# Fitting a nanobody to a PhnB-like domain-containing protein

How can a binder grip a surface that mixes oily side chains with charges and exposed backbone? This site on a PhnB-like domain-containing protein poses that problem: burying nonpolar groups pays, but polar groups stripped of water need new partners.

Target sequence: MPDLNPYLSFRTDARPALEFYQSVLGGELGISVFGDFPDMVQDPSQQDLVMHGQLNTPDGLVLMASDTPDGMTYEKPQGISVSLSGNTQEVTQQVWDKLSEGATLTMPLDVPPWGGTFGMLVDRFGIAWRLHGDPE

Starting nanobody: DVQLVESGGGLVQAGGSLGLSCAASGTLKNVFYVGWYRQAPGKQREMVATSSSSGRKYYADSAKGRFTISRDNAKNTVYLQMNSLKPEDTAVYYCNYIEFPNRFDPLDYWGQGTQVTVSS

Backbone model:
Amino acid sequence: MPDLNPYLSFRTDARPALEFYQSVLGGELGISVFGDFPDMVQDPSQQDLVMHGQLNTPDGLVLMASDTPDGMTYEKPQGISVSLSGNTQEVTQQVWDKLSEGATLTMPLDVPPWGGTFGMLVDRFGIAWRLHGDPE
Amino acid sequence: DVQLVESGGGLVQAGGSLGLSCAASGTLKNVFYVGWYRQAPGKQREMVATSSSSGRKYYADSAKGRFTISRDNAKNTVYLQMNSLKPEDTAVYYCNYIEFPNRFDPLDYWGQGTQVTVSS
């Protein structure tokens, strides 16, 4: 079966970001570092950068991330957000409360005119999120 | 066909007060948020105050206790009462309406802005 999931690029923050997302969403976190593949990076100070990290949540969601070693171009993401929908309003509020720590709230979580909940933020690692809680 | 027109800006002495208003000249349905943002030269636009369709109000830390957002739905108008103004409040103030007609993407409408200048 094909899969589709976000793959997040960071300059050097992939490990703390994935650990944060694990604390918010739960699940199993696996990390491979560039140091596991000595020919990929020559600078010893970059051997602990994340070559590939993957969070598998209890609900079957997948987030992947990597760092960007020196000598590769890094640009912050623009015009994209990670959308989390399908949870109840209560669960969405719990996720929101955790994600919003250190975040910039672009649209605080609240009840739109058609019901449910909706909110948008940029988290402390610069990843844009939108959360959509289903009506009860 | 929706246009937002801000008014009430101007020059005011530090410690003074101004009231801003923003009238919508068209019909907006399913408004989720109305609010005020500001932008000083060379800085990013920042939220000052917003009011949601649930009636909740949200204020930037710099505005809390000094600014009050209110709305008049019959006139399609949102207001910002600004008290105890400081020179750092000097900016162009923009009103913003957000429609959310049962879709995942909210629709933004912005006014052209009104200048507020606070002299020390």

All structures and outcomes here are computed, and none has been confirmed by experiment. Numbering is sequential along each chain, not by an antibody scheme. Each round edits the template, the best design so far.

## Around the target's methionine and aspartate

What does p.Tyr33Trp + p.Ile98Tyr do? Both original residues touch target Met107, and binder Tyr33 also lies against target Pro108, hydrogen-bonding to its backbone. The pair is predicted to be very harmful. No reliable binding arrangement emerges, perhaps because the larger rings crowd the methionine.

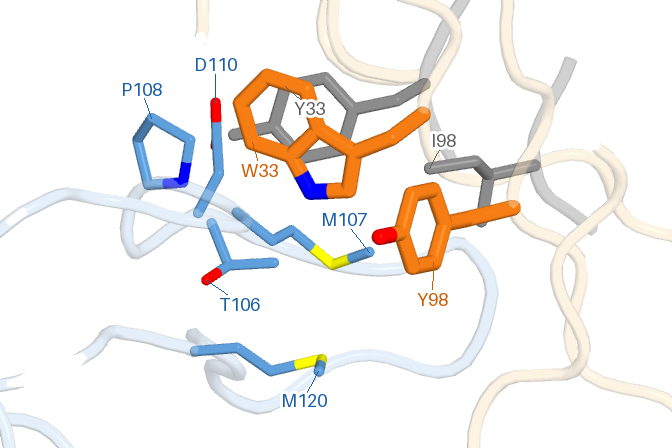
The p.Tyr33Trp + p.Ile98Tyr edits, with old side chains gray, new ones orange, and target residues, including Met107 and Pro108, blue. Each close-up shows one of several predicted models, with close polar atoms joined by dashes; the text goes by what most predictions agree on, which may be fewer bonds.

How does p.Ser52Arg + p.Ile98Val fare? Binder Ser52 hydrogen-bonds to target Asp110, while binder Ile98 meets target Met107. Predicted binding is much weaker, and the nanobody cannot be placed with confidence. Arginine may be too bulky here despite its complementary charge, though the edits are not separated.

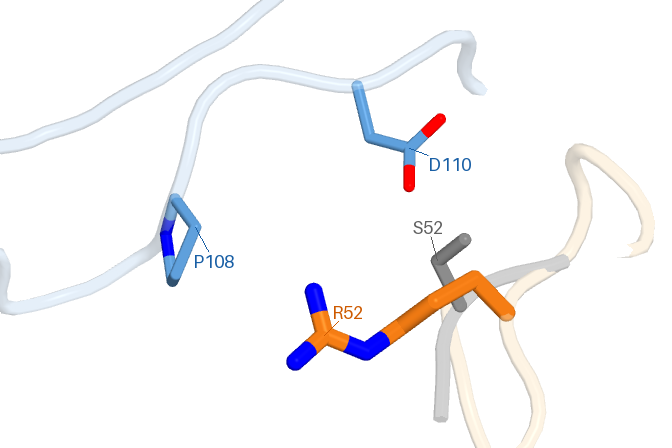
The p.Ser52Arg edit beside target Pro108 and Asp110.

## Along the target's proline-rich loop

What follows from p.Phe100Tyr + p.Asp105Val? Binder Phe100 rests against target Pro112, Trp114 and Phe118, its backbone hydrogen-bonding to the tryptophan; binder Asp105 has no steady partner. The modelled interaction gets weaker. Tyrosine keeps the aromatic contacts but loses the proline and the hydrogen bond, while valine finds no partner. A hydroxyl may suit this nonpolar patch poorly.

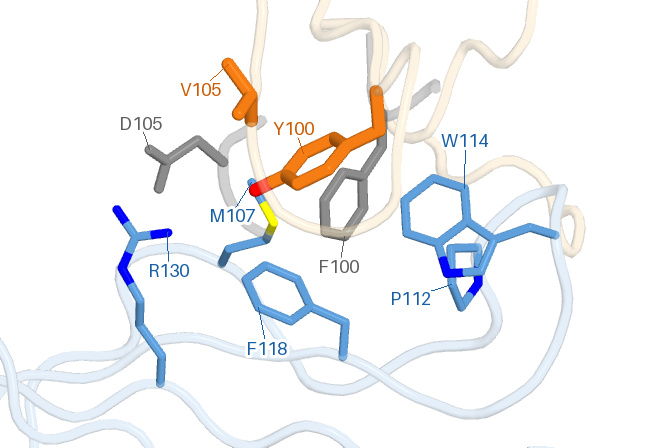
The p.Phe100Tyr + p.Asp105Val edits with target Pro112, Trp114, Phe118 and Arg130.

What about p.Ser52Ala + p.Asp108Glu? Binder Ser52 hydrogen-bonds to target Asp110, and binder Asp108 makes no lasting contact. This design is predicted to bind better and becomes the template. Alanine still touches the target aspartate, glutamate stays unengaged, and binder Asn102 gains a backbone hydrogen bond to target Trp114. Small size may matter more than a hydroxyl at binder position 52, though either edit could be responsible.

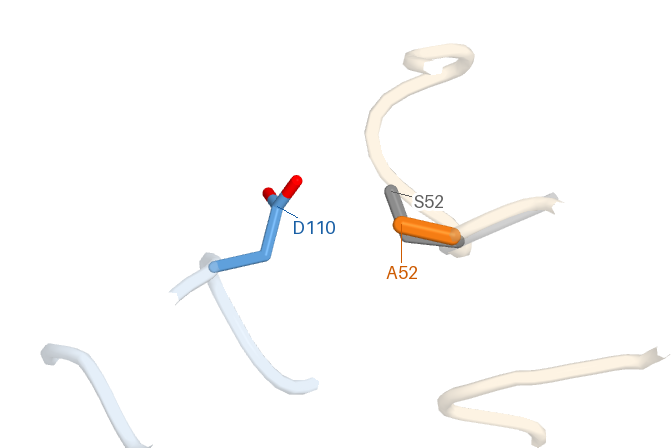
The p.Ser52Ala edit beside target Asp110.

How does the interface take p.Phe32His + p.Pro101Phe? Binder Phe32 spans target Met107, Asp110 through Pro113, and Phe118; binder Pro101 grazes target Trp114. The design is predicted to bind far worse and yields no dependable complex. Polar histidine may poorly replace a broad oily contact, and losing proline could reshape the binder's CDR3 loop.

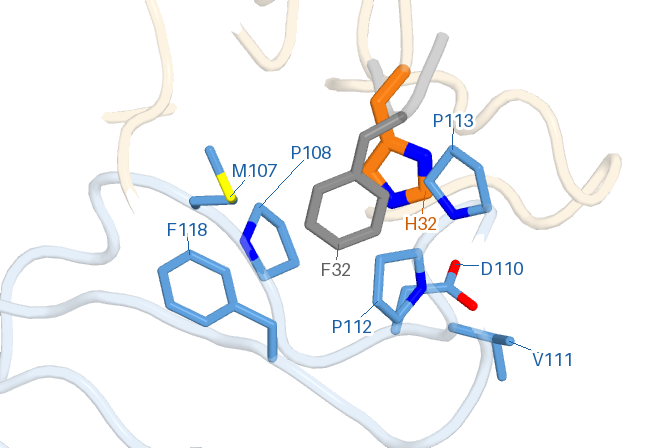
The p.Phe32His edit among target Met107, Val111, Pro112 and Phe118.

What happens with p.Asn30Val + p.Ser54Lys? Binder Asn30 brushes target Pro113, and binder Ser54 hydrogen-bonds to target Asp110. The modelled interaction gets much weaker. Binder Val30 and Ser53 now meet target Pro113 and the lysine meets target Val111, but the aspartate bond disappears, as does binder Asn102's bond to target Trp114. The added packing apparently cannot repay these losses.

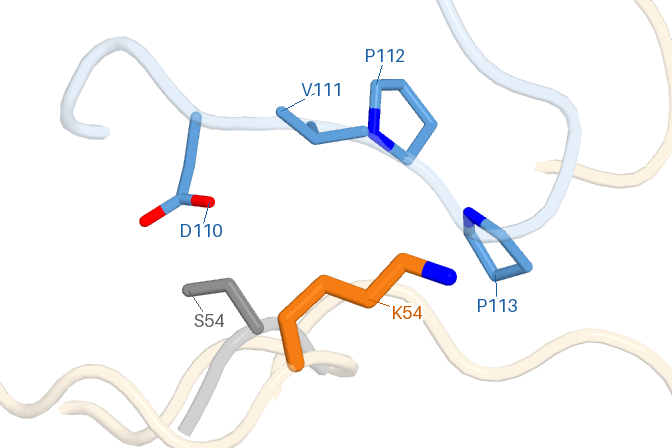
The p.Ser54Lys edit near target Asp110 and Val111.

Where does p.Ser53Gln + p.Ser54Thr lead? These serines hydrogen-bond to the target's Val111 backbone and Asp110, respectively. The pair is predicted to be helpful and joins the template. Both bonds survive, threonine also nestles against both target residues, and binder Thr50 reaches target Pro108. Threonine plausibly adds packing while preserving the hydroxyl, although glutamine may contribute too.

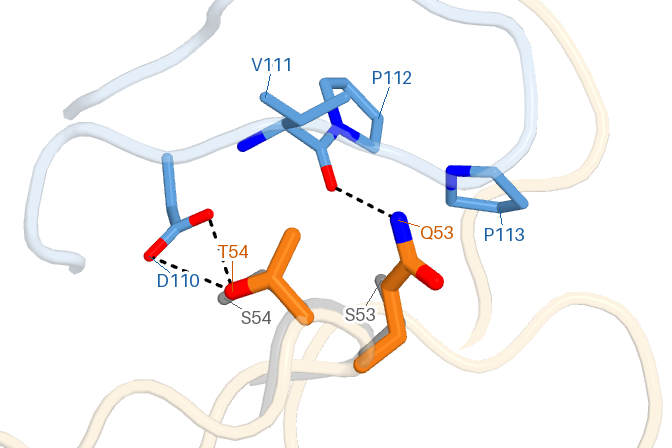
The p.Ser53Gln + p.Ser54Thr edits along target Asp110 through Pro113.

What comes of p.Phe32Tyr + p.Arg103Leu? Binder Phe32 covers target Met107, Asp110 through Pro112, and Phe118. Binder Arg103 touches target Trp114 and makes a backbone hydrogen bond to target His132. Predicted binding is far worse, with no trustworthy placement. Burying tyrosine's hydroxyl could be costly, as could removing the arginine.

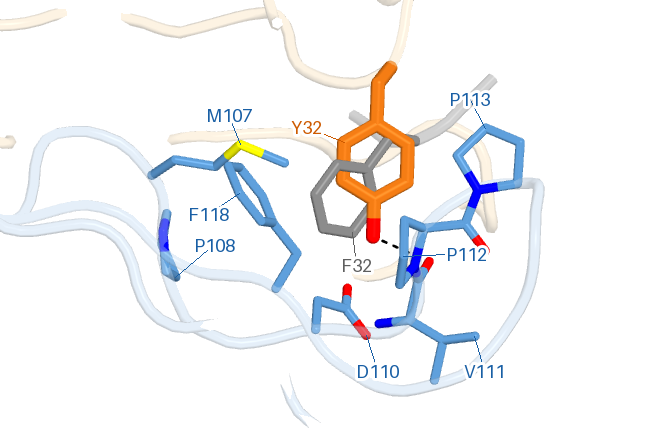
The p.Phe32Tyr edit among target Met107, Val111, Pro112 and Phe118.

What does p.Arg56Ala + p.Tyr58Ile change? Binder Arg56 forms a salt bridge with target Asp110. Binder Tyr58 lies against target Pro108 and Asp110, hydrogen-bonding to that aspartate and the target's Leu109 backbone. These edits are predicted to be very harmful. The nanobody binds in a different orientation, with both new residues against target Met72, suggesting that the original contacts hold it in register.

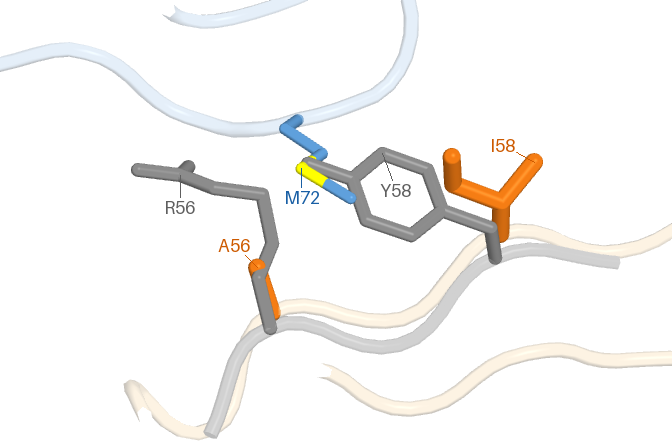
The p.Arg56Ala + p.Tyr58Ile edits near target Met72, with the old binder overlaid on the new pose.

## CDR3 and the neighboring binder loops

How does p.Val31Ile + p.Ile98Trp turn out? Binder Val31 skims target Pro113, and binder Ile98 contacts target Met107. The design is predicted to bind more weakly. Isoleucine remains peripheral, while tryptophan keeps the methionine contact and adds target Met120. However, binder Asp105 loses the template's salt bridge to target Arg130, and binder Pro106 leaves target Met107 and Phe118. The large ring may displace CDR3.

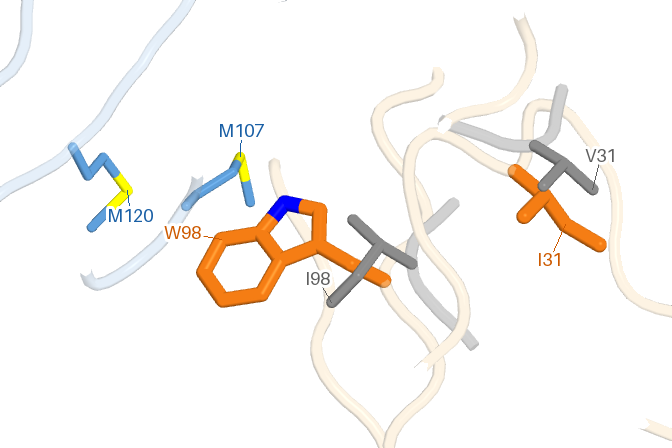
The p.Val31Ile + p.Ile98Trp edits with target Met107 and Met120.

What is the effect of p.Gln53Leu + p.Phe100Ala? Binder Gln53 hydrogen-bonds to the target's Val111 backbone; binder Phe100 covers target Pro112, Pro113, Trp114 and Phe118. The modelled interaction weakens. Leucine trades the bond for contact with target Pro113, and alanine makes only a backbone hydrogen bond to target Trp114. Binder Arg103 gains contact with target His132, while binder Pro106 leaves target Phe118. Lost aromatic packing probably contributes.

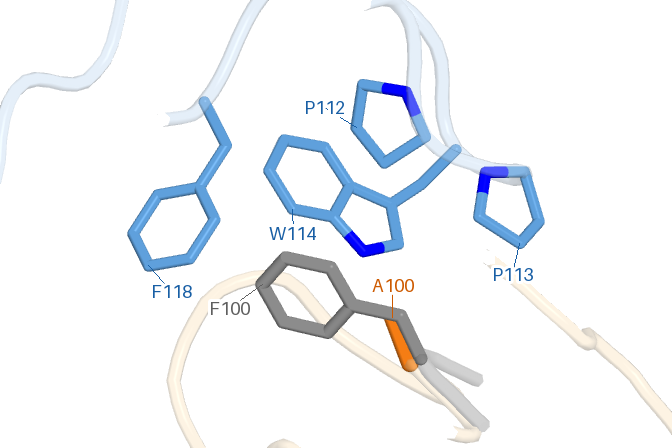
The p.Phe100Ala edit beside target Pro112, Pro113, Trp114 and Phe118.

And p.Val31Ala + p.Tyr33Ile? Binder Val31 lightly contacts target Pro113, while binder Tyr33 engages target Met107 and Pro108, including the proline's backbone. The nanobody is predicted to bind much worse, and its placement becomes uncertain. A likely cause is that isoleucine supplies neither tyrosine's flat ring nor its hydroxyl.

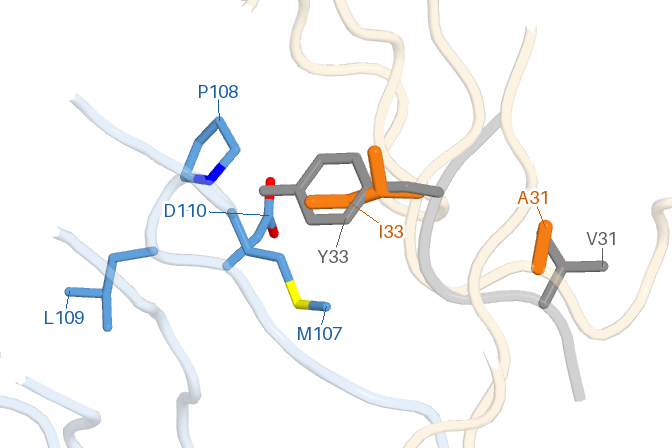
The p.Val31Ala + p.Tyr33Ile edits with target Met107 through Asp110.

What does p.Pro101Val + p.Asp105Lys bring? Binder Pro101 just reaches target Trp114, and binder Asp105 pairs with target Arg130. The edits are predicted to be harmful. Neither replacement holds a steady contact; binder Asn102 loses its bond to target Trp114, and binder Pro106 leaves target Phe118. Lysine may repel the arginine, or valine may alter the loop's shape.

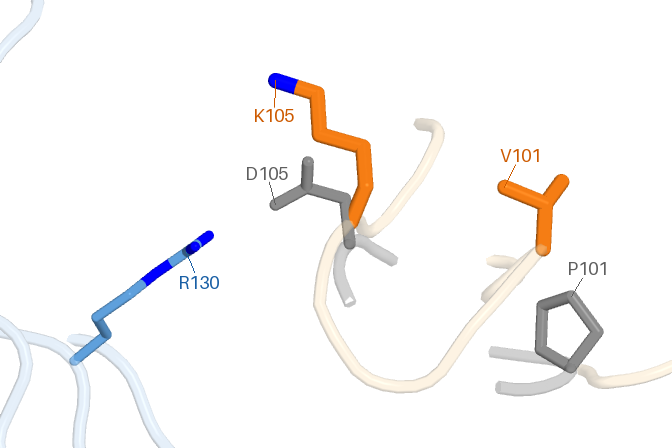
The p.Pro101Val + p.Asp105Lys edits with target Arg130.

How does p.Val31Ile + p.Asn102Gln compare? Binder Val31 grazes target Pro113, and binder Asn102 makes a backbone hydrogen bond to target Trp114. The pair is predicted to be harmless but no improvement, so the template stays. Both contacts persist, though binder Pro106 leaves target Met107. A backbone bond plausibly tolerates a new side chain, and this round points to tryptophan as the trouble in p.Val31Ile + p.Ile98Trp.

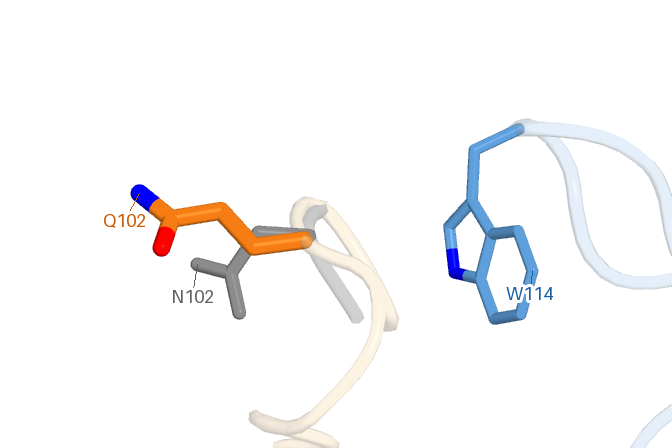
The p.Asn102Gln edit beside target Trp114.

What results from p.Asn30Gln + p.Tyr58Arg? Binder Asn30 touches target Pro113, and binder Tyr58 grips target Pro108 through Asp110. The modelled interaction gets far weaker, leaving no convincing complex. Arginine's charge probably cannot replace tyrosine's combination of ring and hydroxyl, although glutamine may share the blame.

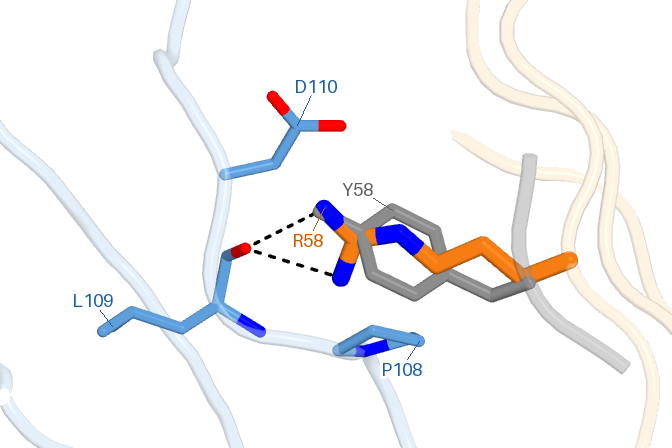
The p.Tyr58Arg edit near target Pro108, Leu109 and Asp110.

What happens with p.Ile98Val + p.Asp105Gly? Binder Ile98 meets target Met107, and binder Asp105 forms the salt bridge to target Arg130. The design is predicted to bind more tightly and becomes the template. Valine keeps the methionine contact, which binder Glu108 now shares, while glycine only brushes the arginine. Smaller residues may let CDR3 settle more comfortably, even without the salt bridge.

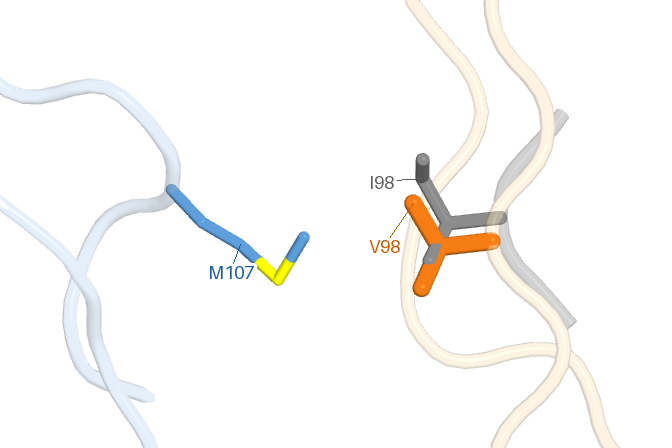
The p.Ile98Val edit beside target Met107.

## The whole interface

The best design carries p.Ser52Ala + p.Ser53Gln + p.Ser54Thr + p.Ile98Val + p.Asp105Gly + p.Asp108Glu and is predicted to bind far better than the start.

Final nanobody: DVQLVESGGGLVQAGGSLGLSCAASGTLKNVFYVGWYRQAPGKQREMVATSAQTGRKYYADSAKGRFTISRDNAKNTVYLQMNSLKPEDTAVYYCNYVEFPNRFGPLEYWGQGTQVTVSS

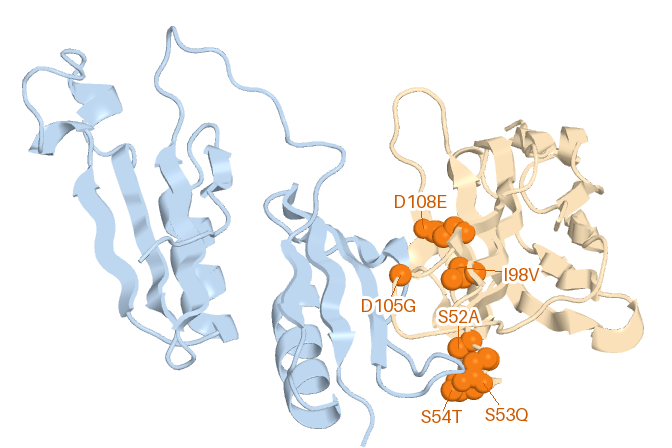
The final complex, with the target pale blue, the binder pale orange and side chains changed from the start as orange spheres.

The predictions favor aromatic binder residues over the target's Met107 to Trp114 stretch and Phe118: phenylalanine at binder positions 32 and 100 for nonpolar packing, and tyrosine at 33 and 58 to add hydrogen bonds. Around target Asp110, they favor a small residue at binder position 52, a short hydroxyl-bearing one at 54 and arginine at 56, with binder Gln53 bonding to the nearby target backbone.

In CDR3, they favor a modest aliphatic residue at binder position 98 and accept glycine at 105. They argue against replacing the aromatic anchors, putting large rings at 98, or adding long positive side chains at 52, 54 or 105. Because every round pairs edits, these preferences for individual positions remain inferences.